Designing a minibinder against a BclA C-terminal domain

Our target is a BclA C-terminal domain-containing protein from the Bacillus cereus group. The site is a largely hydrophobic patch of strands and loops, and the binder is a three-helix protein of 67 residues. Nothing here has been measured: the structures and all effects on binding are computed.

Here is the target sequence: MQGPQGIQGPQGIQGPTGATGATGSQGPTGDTGPTGAGATGATGATGVSTTATYAFANNTSGTAISVLLGGTNVPLPNNQNIGPGITVSGGNTVFTVANAGNYYIAYTINLTAGLLVSSRITVNGSPLAGTINAPTVATGSFSATIIANLPAGAAVSLQLFGVVAVATLSTATPGATLTIIRLS

And here is the starting binder: EEELDEEEEEEFEEQFEEFKELVKENGVTYEELKRAMKEFIEEMRKYFPDFDDDIFDRIIEYFREIL

At the outset, the binder's first helix lays Phe12, Phe16 and Phe19 against target Leu115. Its second helix brings Phe40 to target Ser118, Pro135 and Phe161 through Val163. Binder Phe48 and Phe51, in the following loop, cover target Ile132 through Pro135, and Phe56, on the third helix, meets target Leu116. Mutations are always in the binder, and each variant is built on and compared with the best design so far, which we call the template.

1. With F40S and F56L, the binder's predicted hold on the target loosens sharply. Binder Phe40 had spread across target Pro135, Phe161 and their neighbors, while Phe56 lay on target Leu116. Now no reliable complex emerges. A small, polar serine probably leaves that oily surface uncovered, though we cannot separate the two mutations.

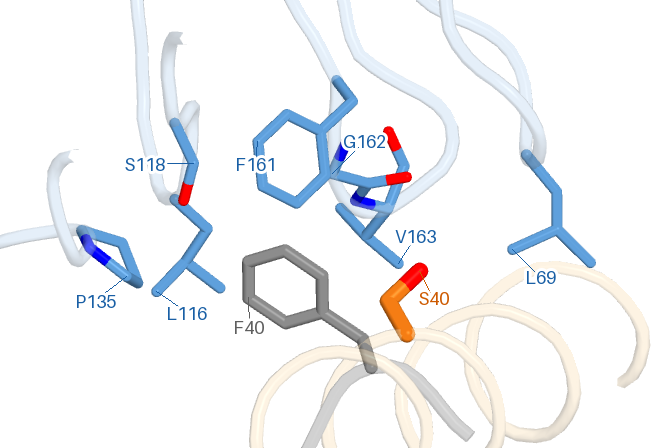
F40S near target Pro135, Phe161 and Val163, with the old side chain gray, the new one orange and target residues blue. Dashes in these pictures mark polar contacts in a single prediction; the text counts only contacts that most of the models share.

2. Carrying I55L and D57N, the binder is predicted to bind better than the template. Both sit on the third helix, and neither had a lasting contact with the target. Leu55 now reaches target Val137, while Asn57 still makes none. Leucine branches farther from the backbone than isoleucine, which may explain its reach, although losing a negative charge could also contribute. This pair becomes part of the template.

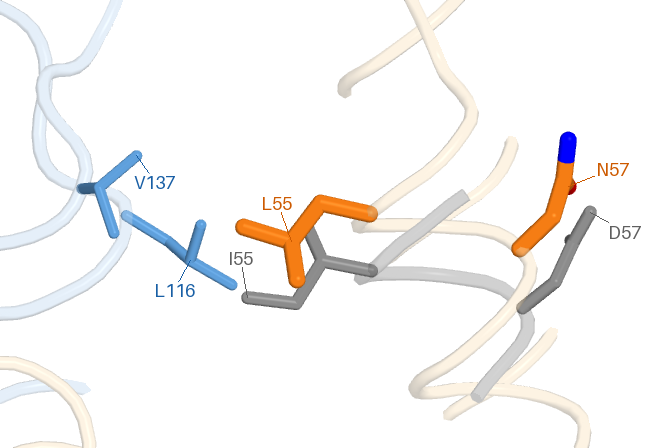
I55L and D57N, with target Leu116 and Val137.

3. Carrying E11G, L22F, E43Q and F56A, the binder is severely impaired in predicted binding. In the template, Glu11 touches target Ala138, Leu22 lies along target Val164 through Val166, Glu43 forms a salt bridge with target Arg120, and Phe56 meets target Leu116 and Pro135. The variant cannot be placed with confidence. Glycine tends to weaken a helix and glutamine cannot form a salt bridge, but any of the four might be responsible.

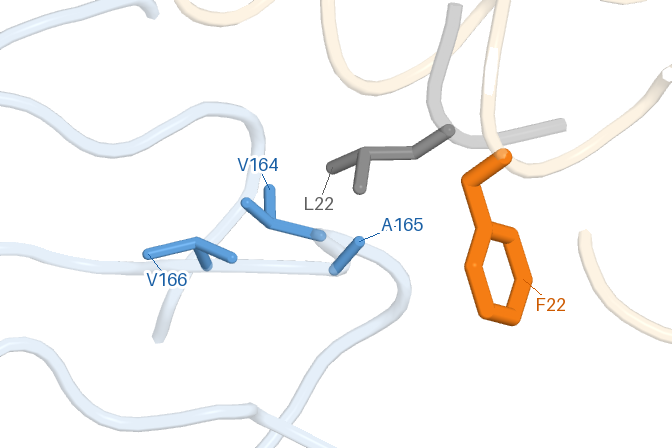
L22F beside target Val164, Ala165 and Val166.

4. With F40M, Y47N and F48W, the modelled hold is essentially unchanged. Binder Met40 keeps target Pro135, Phe161 and Gly162 but gives up Ser118 and Val163. Asn47 only grazes target Ile132, where the tyrosine had rested, and Trp48 retains target Asn133 and Ala134. Elsewhere, binder Val28 gains target Leu69, so gains may be offsetting losses. We keep the existing template.

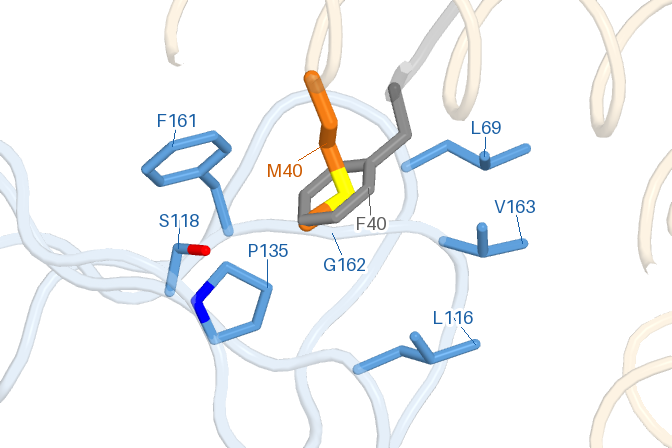
F40M among target Ser118, Pro135, Phe161 and Val163.

5. Carrying F12Y, V23L and F40L, the binder is expected to bind worse than the template. Tyr12 keeps target Leu115 and Val137, and Leu23, like the valine, just brushes target Val164. Leu40, however, loses target Ser118 and Val163, and binder Gln15 loses its hydrogen bond to the backbone of target Gly114. Methionine shed the same position 40 contacts without a net penalty, so that loss alone is an incomplete explanation.

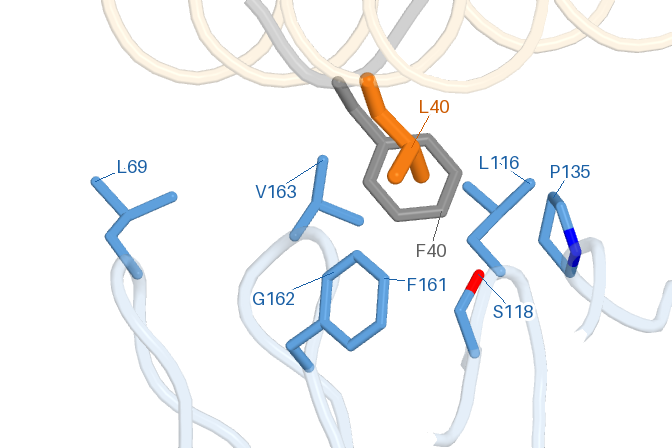
F40L with target Ser118, Pro135, Phe161 and Val163.

6. Carrying A36K alone, the binder is about unchanged in predicted binding. On the second helix, alanine scarcely reached target Leu69 and Val163, and lysine now lies against both, presumably using its hydrocarbon stem. Meanwhile, binder Leu55 slips off target Val137. A new contact need not bring a net gain, and the template stays.

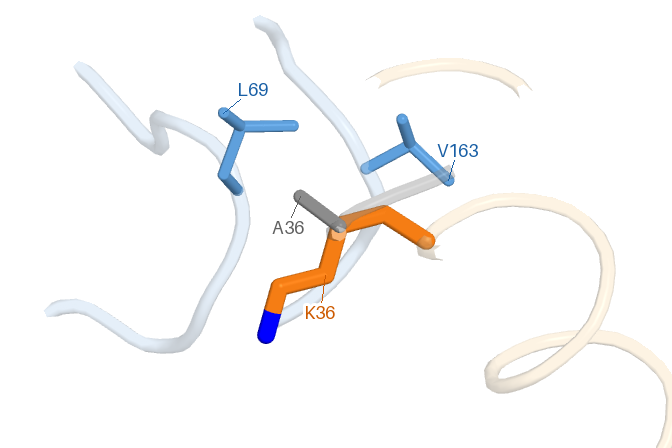
A36K next to target Leu69 and Val163.

7. With F40R and E43N, the computed hold weakens drastically, and no dependable binding arrangement is found. Arginine puts a charge where binder Phe40 covered target Pro135 and Phe161, and asparagine removes the salt bridge to target Arg120. We can infer that swapping a negative partner for a positive neighbor suits Arg120 poorly, though neither mutation is tested alone.

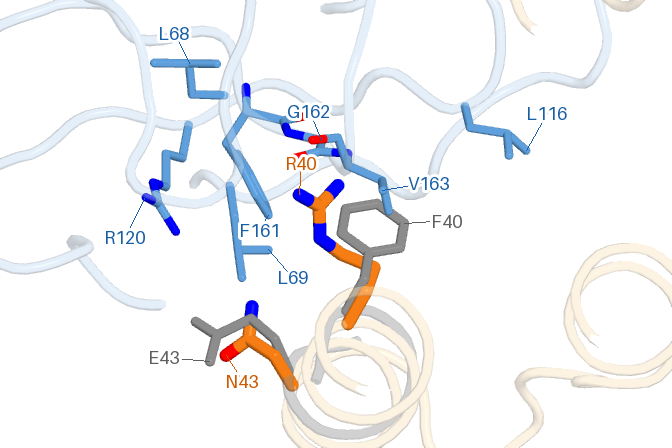
F40R and E43N, laid onto the earlier design's pose, near target Arg120, Phe161 and Val163.

8. Carrying F40Y, the binder is predicted to bind much like the template. Tyrosine keeps the phenylalanine's contacts and adds hydrogen bonds to the side chain of target Ser118 and the backbones of target Leu116 and Ser118. Why is there no gain? Perhaps those bonds only repay the cost of taking a hydroxyl out of water. The template keeps phenylalanine.

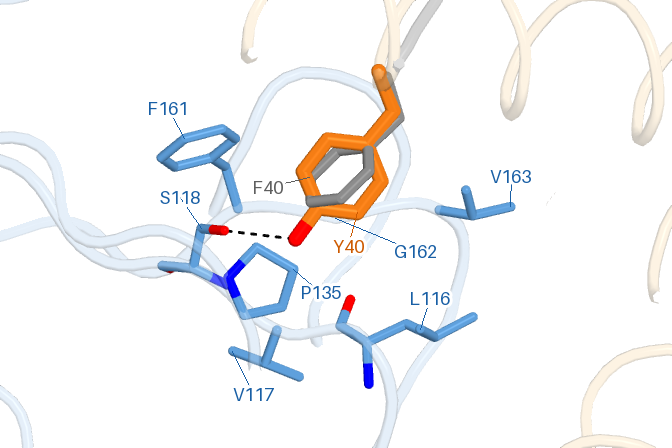
F40Y with target Leu116, Ser118, Pro135 and Phe161.

9. Carrying F19E, L33Y, M37Y and F51Y, the binder is heavily impaired in modelled binding. Its Phe19 had touched target Leu115 and Val164, and Leu33 had grazed target Val163. Met37 lay on target Leu116 and Val163, and Phe51 on target Pro135. No trustworthy complex remains to inspect. A carboxylate among hydrophobic groups is a plausible cause, as is crowding by the tyrosines on the second helix.

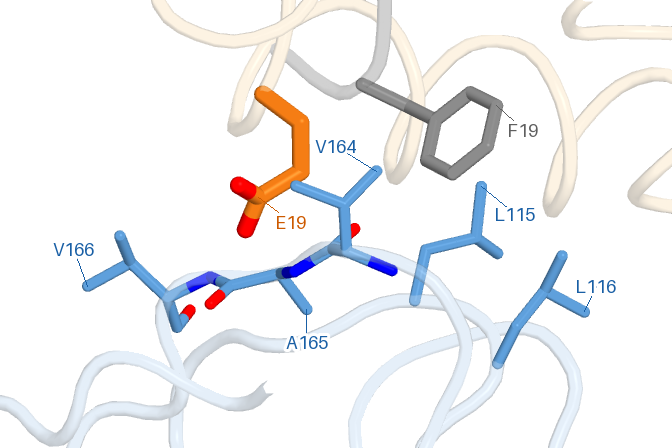
F19E, laid onto the earlier design's pose, near target Leu115 and Val164.

10. With F48M, F51L and I59V, the predicted hold becomes far looser, and the binder's position is uncertain. Its loop loses both rings that covered target Ile132 through Pro135, while position 59 had only skimmed target Leu116. The replacements are all hydrophobic, which suggests that size and shape matter here as well as oiliness.

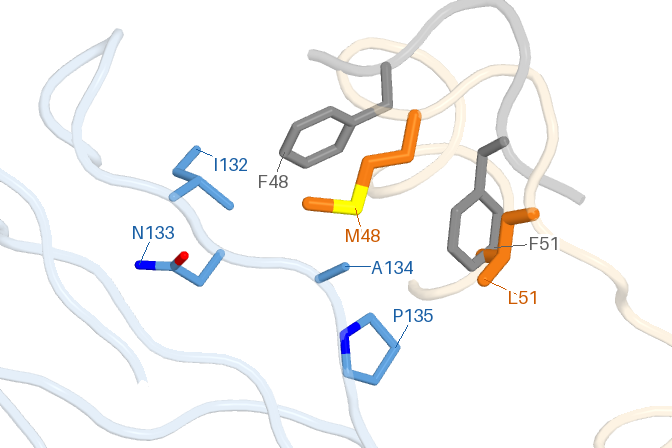
F48M and F51L beside target Ile132, Asn133, Ala134 and Pro135.

11. Carrying L4K, F12W and F40L, the binder is expected to bind less well than the template. Lys4 gives up a faint touch on target Val137. Trp12 keeps target Leu115 and Val137 and adds target Gly9 and Pro10, while Leu40 retains only target Pro135 and Phe161. Binder Leu55 also loses target Val137. Both leucine variants at position 40 fall behind, but both also enlarge position 12, so either site could be the cause.

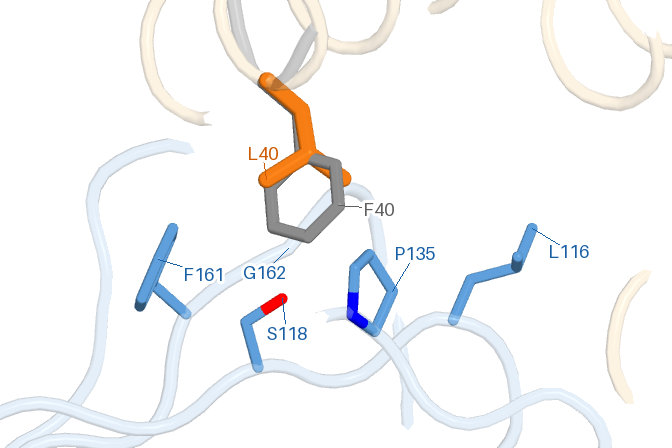
F40L, with the old binder laid onto the new pose, near target Ser118, Pro135 and Phe161.

12. Carrying F12L, M37L and F51E, the binder is greatly impaired in computed binding and finds no convincing placement. Its Phe12 had spanned target Leu115 and Val137, and Met37 had met target Leu116 and Val163. Glutamate now replaces the ring on target Pro135, presumably a poor partner for a charge. Every substitution of binder Phe51 has accompanied a large drop, though always alongside other mutations.

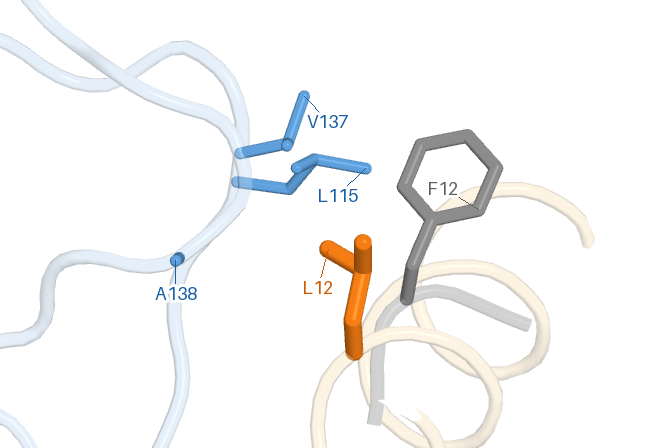
F12L near target Leu115, Val137 and Ala138.

13. With L4R, A36R and E39D, the predicted hold stays about the same. Arg36 rests on target Leu69 and Val163 and donates a hydrogen bond to the Val163 backbone. The shorter Asp39 no longer reaches target Leu69, and Arg4 loses the light contact with target Val137. Position 36 again appears to tolerate a long, basic side chain, but none of these mutations is retained.

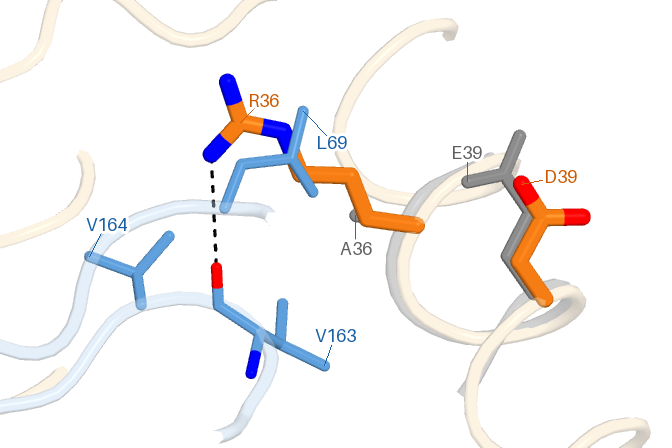
A36R and E39D with target Leu69, Val163 and Val164.

14. Carrying F19M, A36K and F40Y, the binder is predicted to bind better than the template. Met19 keeps target Val164 but leaves Leu115, whose backbone now forms a hydrogen bond with binder Gln15. Lys36 covers target Leu69 and Val163, and Tyr40 bonds to target Ser118 while lying on Phe161 through Val163. The last two mutations were each neutral alone, so the gain points to methionine or to the combination, perhaps through a resettling of the first helix. All three go forward.

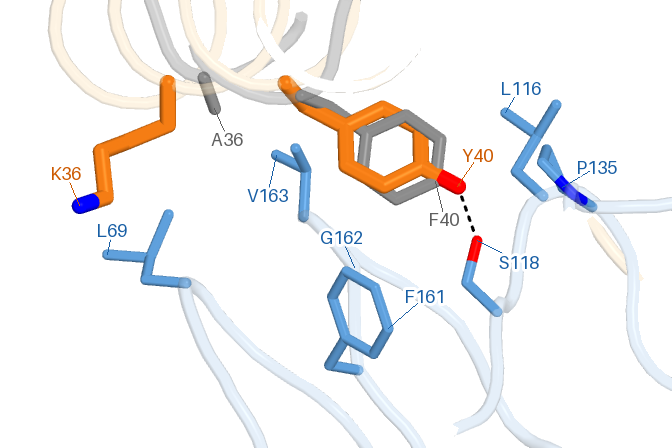
F40Y and A36K with target Leu69, Ser118, Phe161 and Val163.

15. Carrying M37A, the binder is improved in predicted binding. This is a single mutation, so we can assign the credit. Methionine lay against target Val163, and alanine hardly touches it. But binder Phe56 now reaches that valine, leaving target Pro135, and binder Ile59 gains target Leu115. The smaller side chain seems to give the third helix room to settle. Ala37 joins the template.

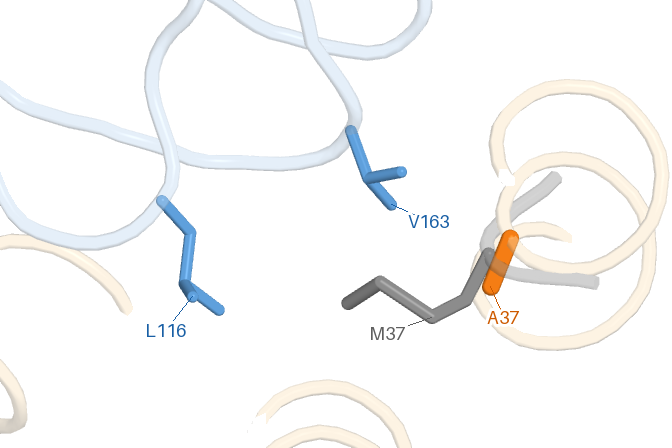
M37A beside target Leu116 and Val163.

16. With E18K and I59V, the modelled hold hardly changes. Lys18 touches target Val166 just as glutamate did, suggesting that this contact cares little about the sign of the charge. Val59 keeps target Leu116 but loses Leu115. Its tolerance here makes the loop mutations likelier causes of the drop in variant 10, although the template differs. Neither mutation is kept.

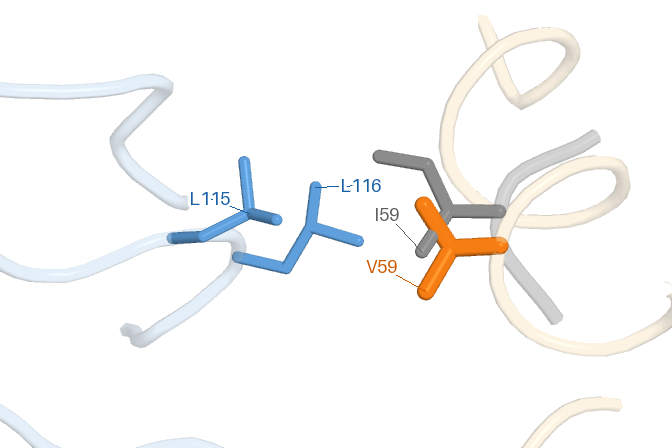
I59V with target Leu115 and Leu116.

17. Carrying Q15E, E32Q, F56V and F63M, the binder is expected to bind better than the template. Glu15 still lies on target Leu115 but loses the backbone hydrogen bond. Gln32 still only grazes target Leu69, and position 63 has no stable target contact before or after. Val56 keeps target Leu116 and gives up Val163, which binder Ile60 now reaches. These contacts do not clearly explain the gain, but they show that position 56 can do without a ring in this setting. All four mutations are kept.

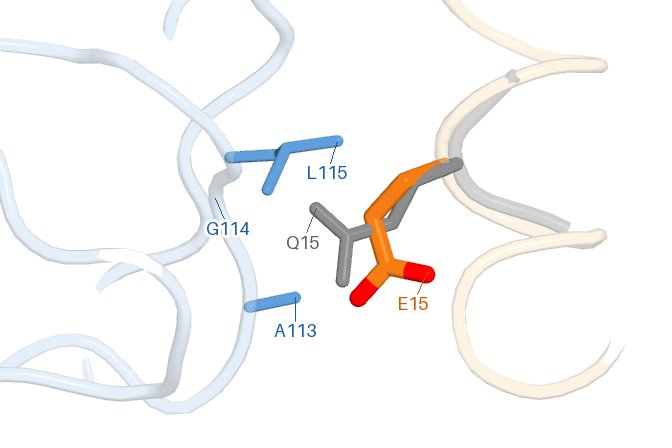
Q15E near target Ala113, Gly114 and Leu115.

That last variant is our best design. It is predicted to bind far better than the starting binder, and its interface is modelled with confidence.

Here is its sequence: EEELDEEEEEEFEEEFEEMKELVKENGVTYEQLKRKAKEYIEEMRKYFPDFDDDLVNRIIEYMREIL

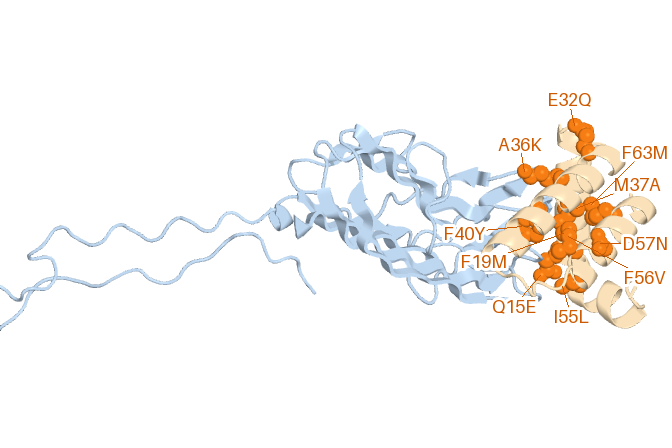
The final complex, with the target pale blue, the binder pale orange and the side chains that differ from the start as orange spheres.

So what does this target want? The predictions favor broad hydrophobic coverage. Binder Phe12 and Phe16 cover target Leu115, and Phe48 and Phe51 cover the target loop from Ile132 to Pro135. Position 40 does best with phenylalanine or tyrosine against target Phe161 through Val163, with methionine tolerated in one combination. Beside it, Glu43 supplies a negative partner for target Arg120.

Around those rings, the predictions favor leaner side chains: methionine at binder position 19 for target Val164, leucine at 55 for target Val137, and valine at 56 with isoleucine at 59 for target Leu116. Position 36 accepts a long, basic residue over target Leu69. The clearest single preference is for alanine over methionine at 37.

They weigh against serine, arginine or leucine at 40, a negative charge at 19, and replacing Phe12, Glu43 or Phe51, although each of these warnings comes from combined mutations. And added hydrogen bonds do not by themselves promise a gain here. What the predictions seem to reward is nonpolar surfaces that meet with room to fit.